Client: The target is a DUF6894 domain-containing protein from Sphingomonadaceae: MPRYYFHVEDGQSYTDLQGTELDDLQAARRQAVRFAGSLLADQPEQFWGAGEWTMNVADEEGRTLFTLSFHASGPAEESKVGDTAHSR
The starting nanobody, numbered sequentially, is: DVQLVESGGGVVQPGGSLRLSCVASGYTISNKNVGWYRQAPGKEREKVAHIYFGNYPIYADSAKGRFTISRDESKNTVYLQMNSLRPEDTAAYYCRARDFFSGEEYWGQGTLVTVSS

Consultant: Every structure and outcome here is a model prediction, not an experimental result.

Client: Would p.Gly54Asn, in the binder's CDR2, change binding?

Consultant: Yes, predicted binding is far stronger. Glycine offers only a backbone hydrogen bond to target Tyr14. Asparagine keeps it, bonds to the backbone of target Phe6 and packs against target Phe35, apparently filling unused space with a small polar group. This becomes the parent sequence.

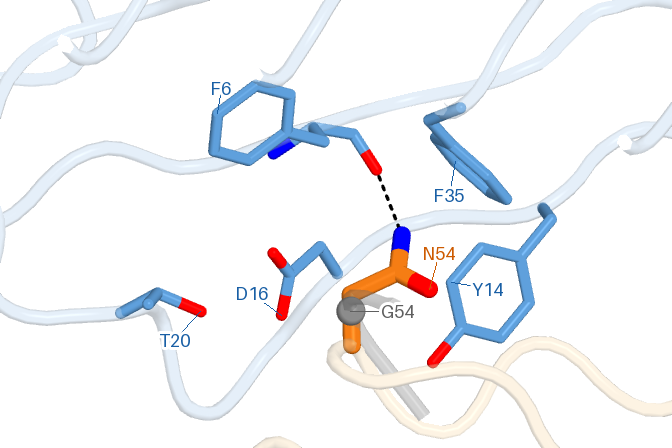
Replacement p.Gly54Asn near target Phe6, Tyr14 and Phe35, with the old side chain gray, the new orange and target residues blue. The close-ups each come from a single predicted structure, whose polar contacts are dashed; a bond that most other predictions lack is treated as absent in the text.

Client: With p.Asn54Tyr and p.Ile58Asn, is the binder stronger or weaker than the parent sequence?

Consultant: Far weaker in the prediction, with no reliable binding position. Tyrosine may be too bulky beside target Phe6, while Asn58 replaces a hydrophobic side chain resting on target Asp42 and Gln43. Either could be responsible.

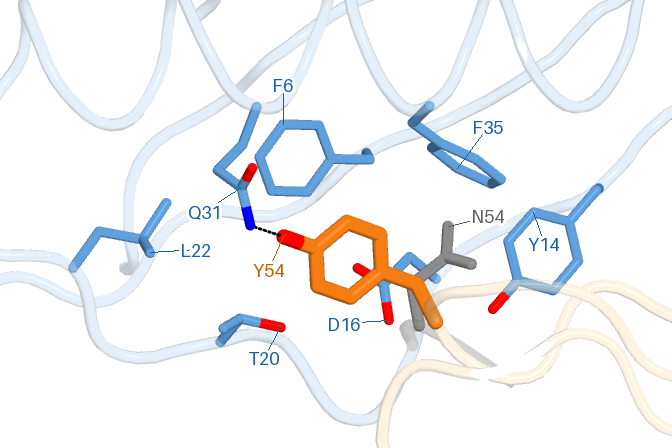
Replacement p.Asn54Tyr near target Phe6, Tyr14 and Phe35.

Client: Do p.Asn55Arg and p.Tyr56Phe cost affinity?

Consultant: Yes, predicted affinity falls sharply, and the complex becomes uncertain. In the parent sequence, Asn55 hydrogen-bonds to target Gln18 and Tyr56 to target Asp10. Arginine may crowd the loop, and phenylalanine has no hydroxyl to offer.

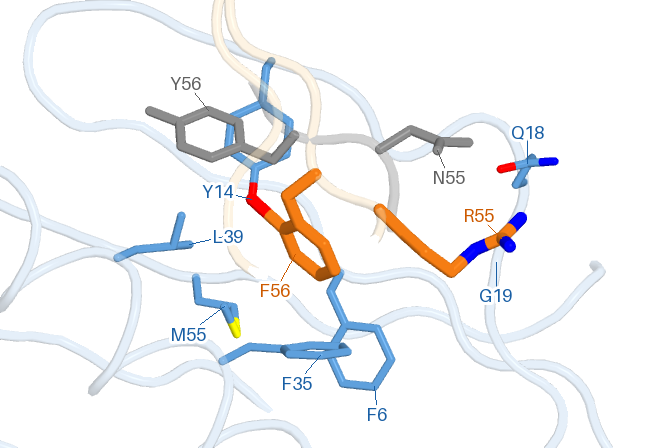
Replacements p.Asn55Arg and p.Tyr56Phe near target Tyr14, Gln18 and Phe35.

Client: Would p.Arg98Leu and p.Phe101Leu, in CDR3, make a difference?

Consultant: Yes, modelled binding is stronger, and both enter the parent sequence. Contacts don't explain the gain: Arg98 has no stable contact, Phe101 only grazes target Gln31, and neither leucine steadily touches the target.

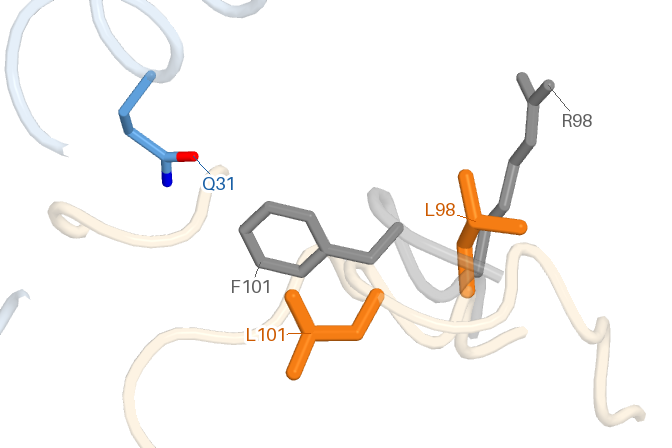
Replacements p.Arg98Leu and p.Phe101Leu near target Gln31.

Client: Do p.Asn54Gln and p.Asn55Pro make a stronger binder or a weaker one?

Consultant: A much weaker one, the model predicts, and it cannot be placed reliably. Glutamine may overshoot the bond Asn54 makes to target Phe6. Proline restricts the backbone and lacks an amide hydrogen, where Asn55 bonds to target Tyr14 through its backbone and also to Gln18.

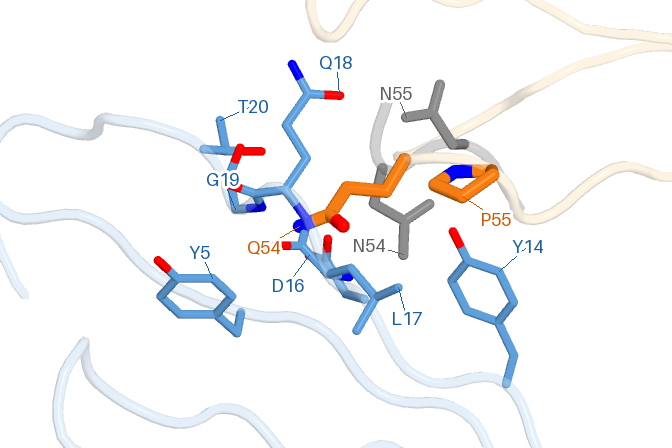
Replacements p.Asn54Gln and p.Asn55Pro, laid onto the earlier pose, near target Tyr14, Asp16 and Gln18.

Client: Is affinity lost with p.Phe53His and p.Tyr56Ile?

Consultant: Yes, the predicted loss is large, with no convincing pose. Phe53 lies against target Phe6, Thr20, Gln31 and Phe35, and Tyr56 against target Val8, Tyr14, Phe35 and Leu39. A more polar ring and a smaller branched side chain probably cover this largely hydrophobic surface poorly.

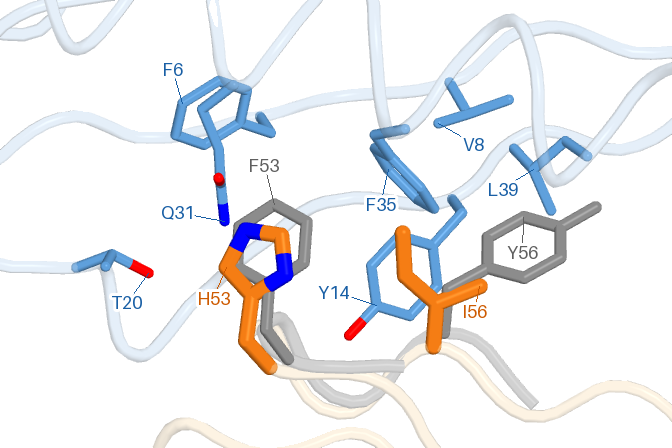
Replacements p.Phe53His and p.Tyr56Ile, laid onto the earlier pose, near target Phe6, Tyr14 and Phe35.

Client: Would p.Phe53Glu alter binding?

Consultant: Yes, it is predicted to be far weaker, without a dependable pose. This step isolates position 53: trading its ring for a charge beside target Phe6 and Phe35 likely sacrifices packing and makes burial costly.

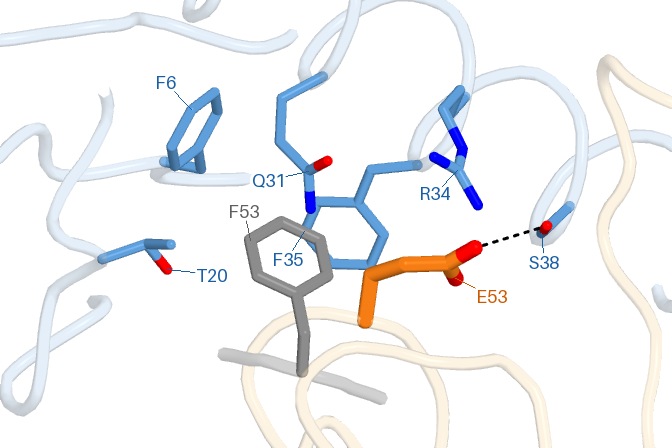
Replacement p.Phe53Glu near target Phe6, Gln31 and Phe35.

Client: Which describes p.Asn55Gly with p.Pro57Ile, stronger or weaker?

Consultant: Stronger in the prediction, so both join the parent sequence. Gly55 gives up the bonds to target Tyr14 and Gln18, and Ile57 loses proline's faint touch on Tyr14. However, binder Tyr52 gains a hydrogen bond to target Ser38, Asn54 packs against target Phe6, and Phe100 against target Phe35. A freer loop may let its neighbours settle, though neither replacement earns the credit alone.

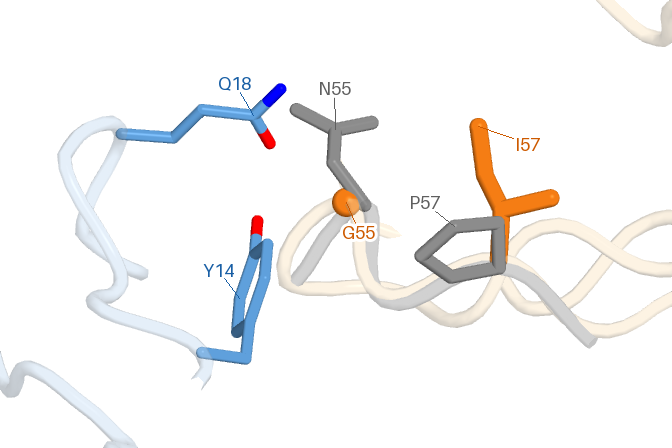
Replacements p.Asn55Gly and p.Pro57Ile near target Tyr14 and Gln18.

Client: Does the variant with p.Phe100Leu and p.Leu101Tyr lose affinity?

Consultant: Yes, computed affinity drops. Phe100 spans target Gln31, Arg34, Phe35 and Ser38, whereas leucine reaches only Arg34 and Phe35. Tyr101 takes over the backbone bond to Arg34 but loses the packing Leu101 now has on target Arg30 and Gln31. Thinner coverage of this helix may explain the drop.

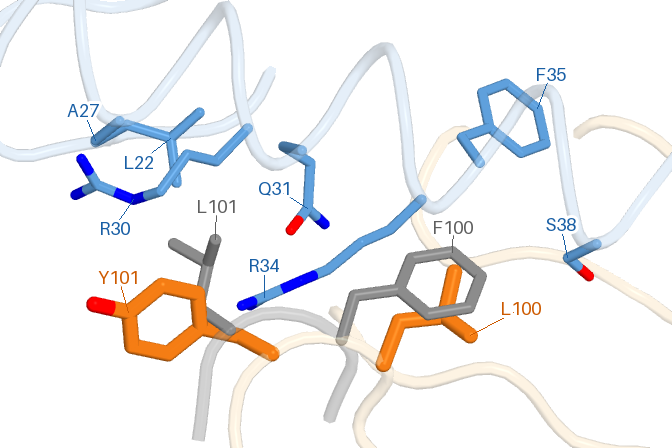
Replacements p.Phe100Leu and p.Leu101Tyr near target Arg30, Gln31 and Arg34.

Client: Would p.Tyr52Glu and p.Phe53Ile bind any differently?

Consultant: Yes, far more weakly in the model, which finds no trustworthy arrangement. Tyr52 packs against target Phe35 and Leu39 and hydrogen-bonds to Ser38 and Asp42. Glutamate could repel that aspartate, while isoleucine removes the neighbouring ring from Phe35.

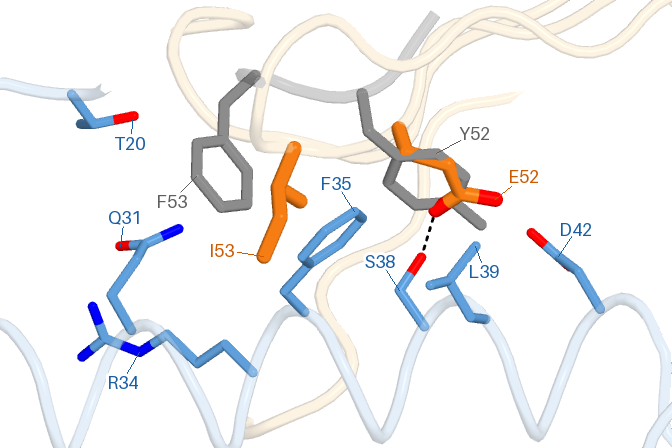
Replacements p.Tyr52Glu and p.Phe53Ile near target Phe35, Ser38 and Asp42.

Client: Is the binder stronger or weaker with p.Asn31Leu and p.Asn54Thr?

Consultant: Weaker, as predicted. In CDR1, Leu31 loses asparagine's hydrogen bonds to target Gly19 and Thr20. Thr54 still packs against target Phe6, Asp16 and Phe35 but misses the bond to Phe6's backbone, perhaps for lack of reach.

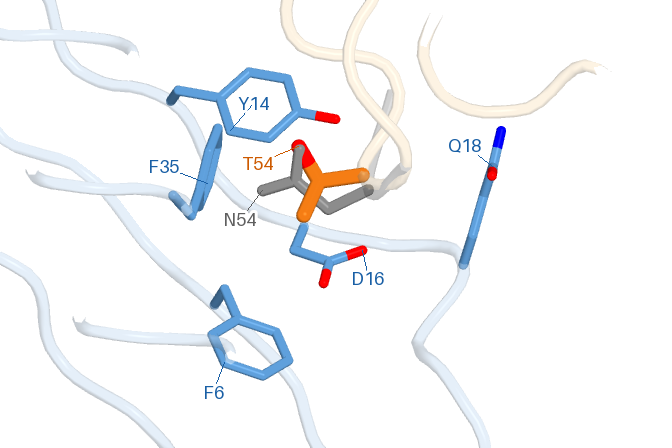
Replacement p.Asn54Thr near target Phe6, Asp16 and Phe35.

Client: Does p.Ile58Lys sacrifice affinity?

Consultant: Yes, predicted affinity declines, even though lysine forms a salt bridge with target Asp10 and a hydrogen bond to Gln43. Isoleucine's packing on target Asp42 disappears, as do binder Asn31's contacts. The new polar bonds may not repay the cost of stripping water from a charge.

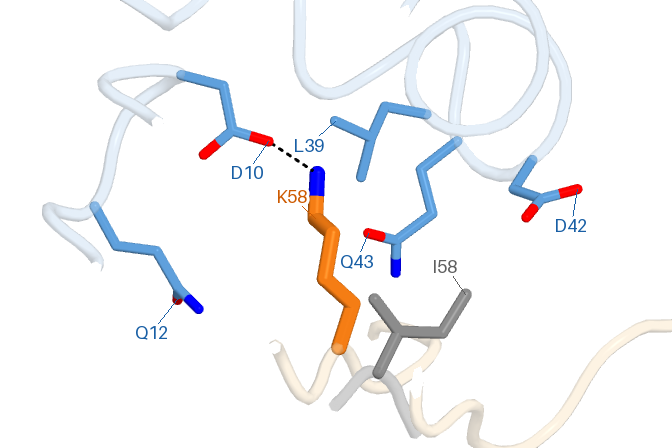
Replacement p.Ile58Lys near target Asp10, Asp42 and Gln43.

Client: Would p.Tyr56Phe with p.Leu101Glu shift binding?

Consultant: Yes, modelled binding weakens. Phe56 keeps the packing on target Tyr14, Phe35 and Leu39 but cannot hydrogen-bond to Asp10. Glu101 only brushes target Leu22 and Gln31, giving up leucine's contact with Arg30. Either loss could matter.

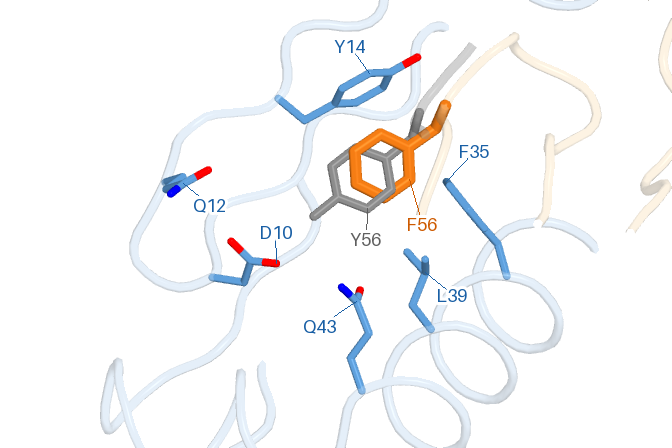
Replacement p.Tyr56Phe near target Asp10, Tyr14 and Leu39.

Client: Is p.Phe100Asn a stronger binder or a weaker one?

Consultant: Neither; predicted binding is about equal, and the parent sequence stays. Asparagine loses target Phe35 and Ser38, but keeps the backbone bond to Arg34 and adds hydrogen bonds to Gln31. These seem to compensate for the ring.

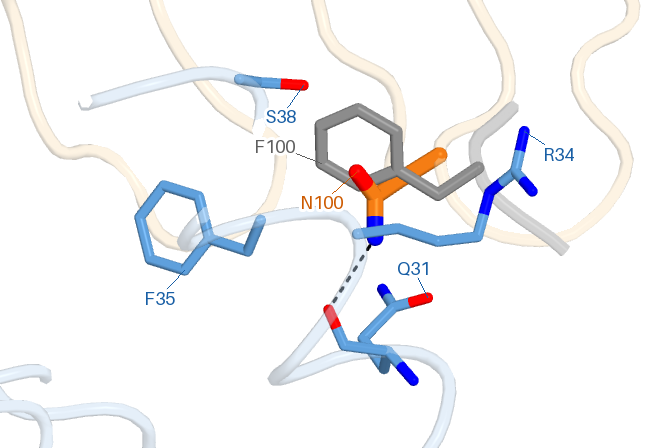
Replacement p.Phe100Asn near target Gln31, Arg34 and Phe35.

Client: Does p.Gly55Ile lose affinity?

Consultant: Yes, a great deal in the prediction, leaving no credible pose. Gly55 hardly meets target Tyr14, so loop shape probably matters. Glycine and asparagine tolerate backbone angles that isoleucine disfavors, and both work here in the models.

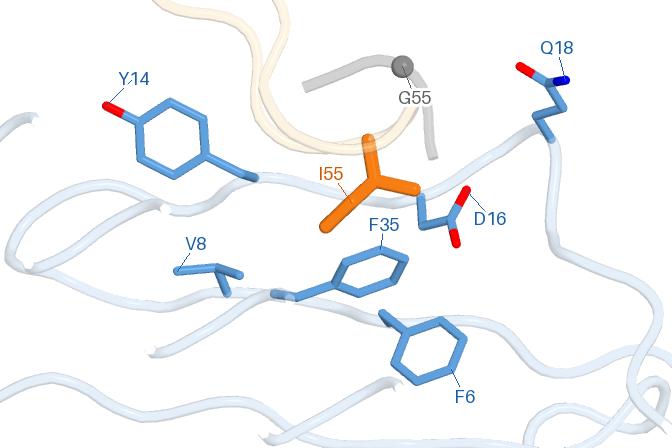
Replacement p.Gly55Ile near target Tyr14, Asp16 and Gln18.

Client: Would p.Asn31Gly change binding?

Consultant: No, predicted binding is essentially the same, and the parent sequence is kept. The bonds to target Gly19 and Thr20 vanish, and glycine merely skims target Gln31. Those bonds look dispensable, so losing them is a poor explanation for earlier declines.

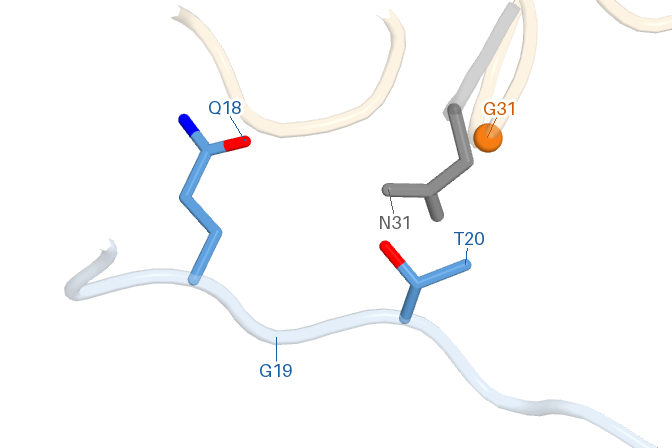
Replacement p.Asn31Gly near target Gln18, Gly19 and Thr20.

Client: Is p.Phe100Leu alone stronger or weaker?

Consultant: Far weaker in the model. Leucine only grazes target Arg34 and Ser38 and loses the backbone bond to Arg34. It seems to supply neither phenylalanine's breadth nor asparagine's hydrogen bonds. The milder drop alongside Tyr101 may reflect that residue's own bond to Arg34.

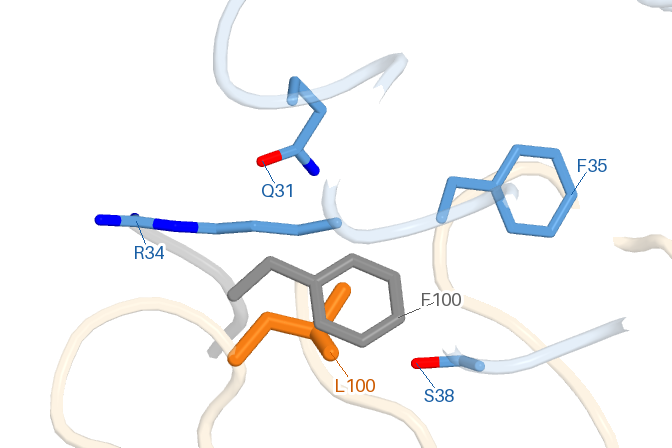
Replacement p.Phe100Leu near target Gln31, Arg34 and Ser38.

Client: Which design is best overall?

Consultant: The one carrying p.Gly54Asn, p.Asn55Gly, p.Pro57Ile, p.Arg98Leu and p.Phe101Leu. It has a confidently modelled interface and is predicted to bind far more strongly than the starting nanobody: DVQLVESGGGVVQPGGSLRLSCVASGYTISNKNVGWYRQAPGKEREKVAHIYFNGYIIYADSAKGRFTISRDESKNTVYLQMNSLRPEDTAAYYCRALDFLSGEEYWGQGTLVTVSS

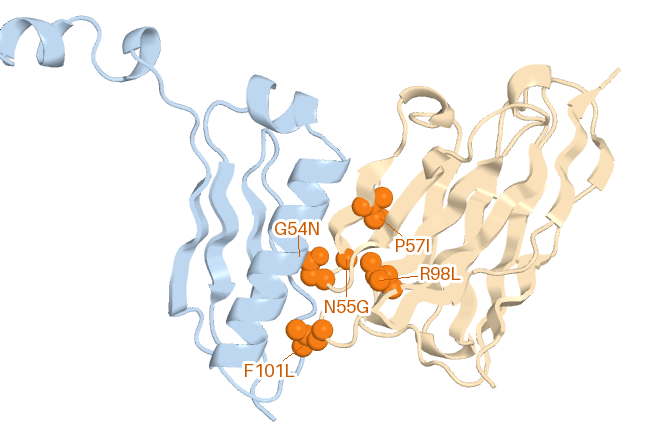
The final complex, with the target pale blue, the binder pale orange and side chains that differ from the start as orange spheres.

Client: What does this target want from a binder?

Consultant: The predictions favor CDR2 aromatics gathered around target Phe35: Phe53 toward target Phe6, Tyr52 bonding to target Ser38 and Asp42, and Tyr56 to target Asp10. The evidence for both tyrosines comes from paired replacements. Binder position 54 favors asparagine, which reaches the backbone of target Phe6, while position 55 suits glycine or asparagine and position 58 prefers isoleucine to lysine.

Along the target helix at Gln31 and Arg34, binder position 100 takes either a broad ring or a hydrogen-bonding amide. Leucines at 98 and 101 help as a pair, and Asn31 appears optional. The predictions argue against a negative charge at 53, isoleucine at 55 and leucine at 100, and more tentatively against enlarging 54 or removing the rings at 52 and 56.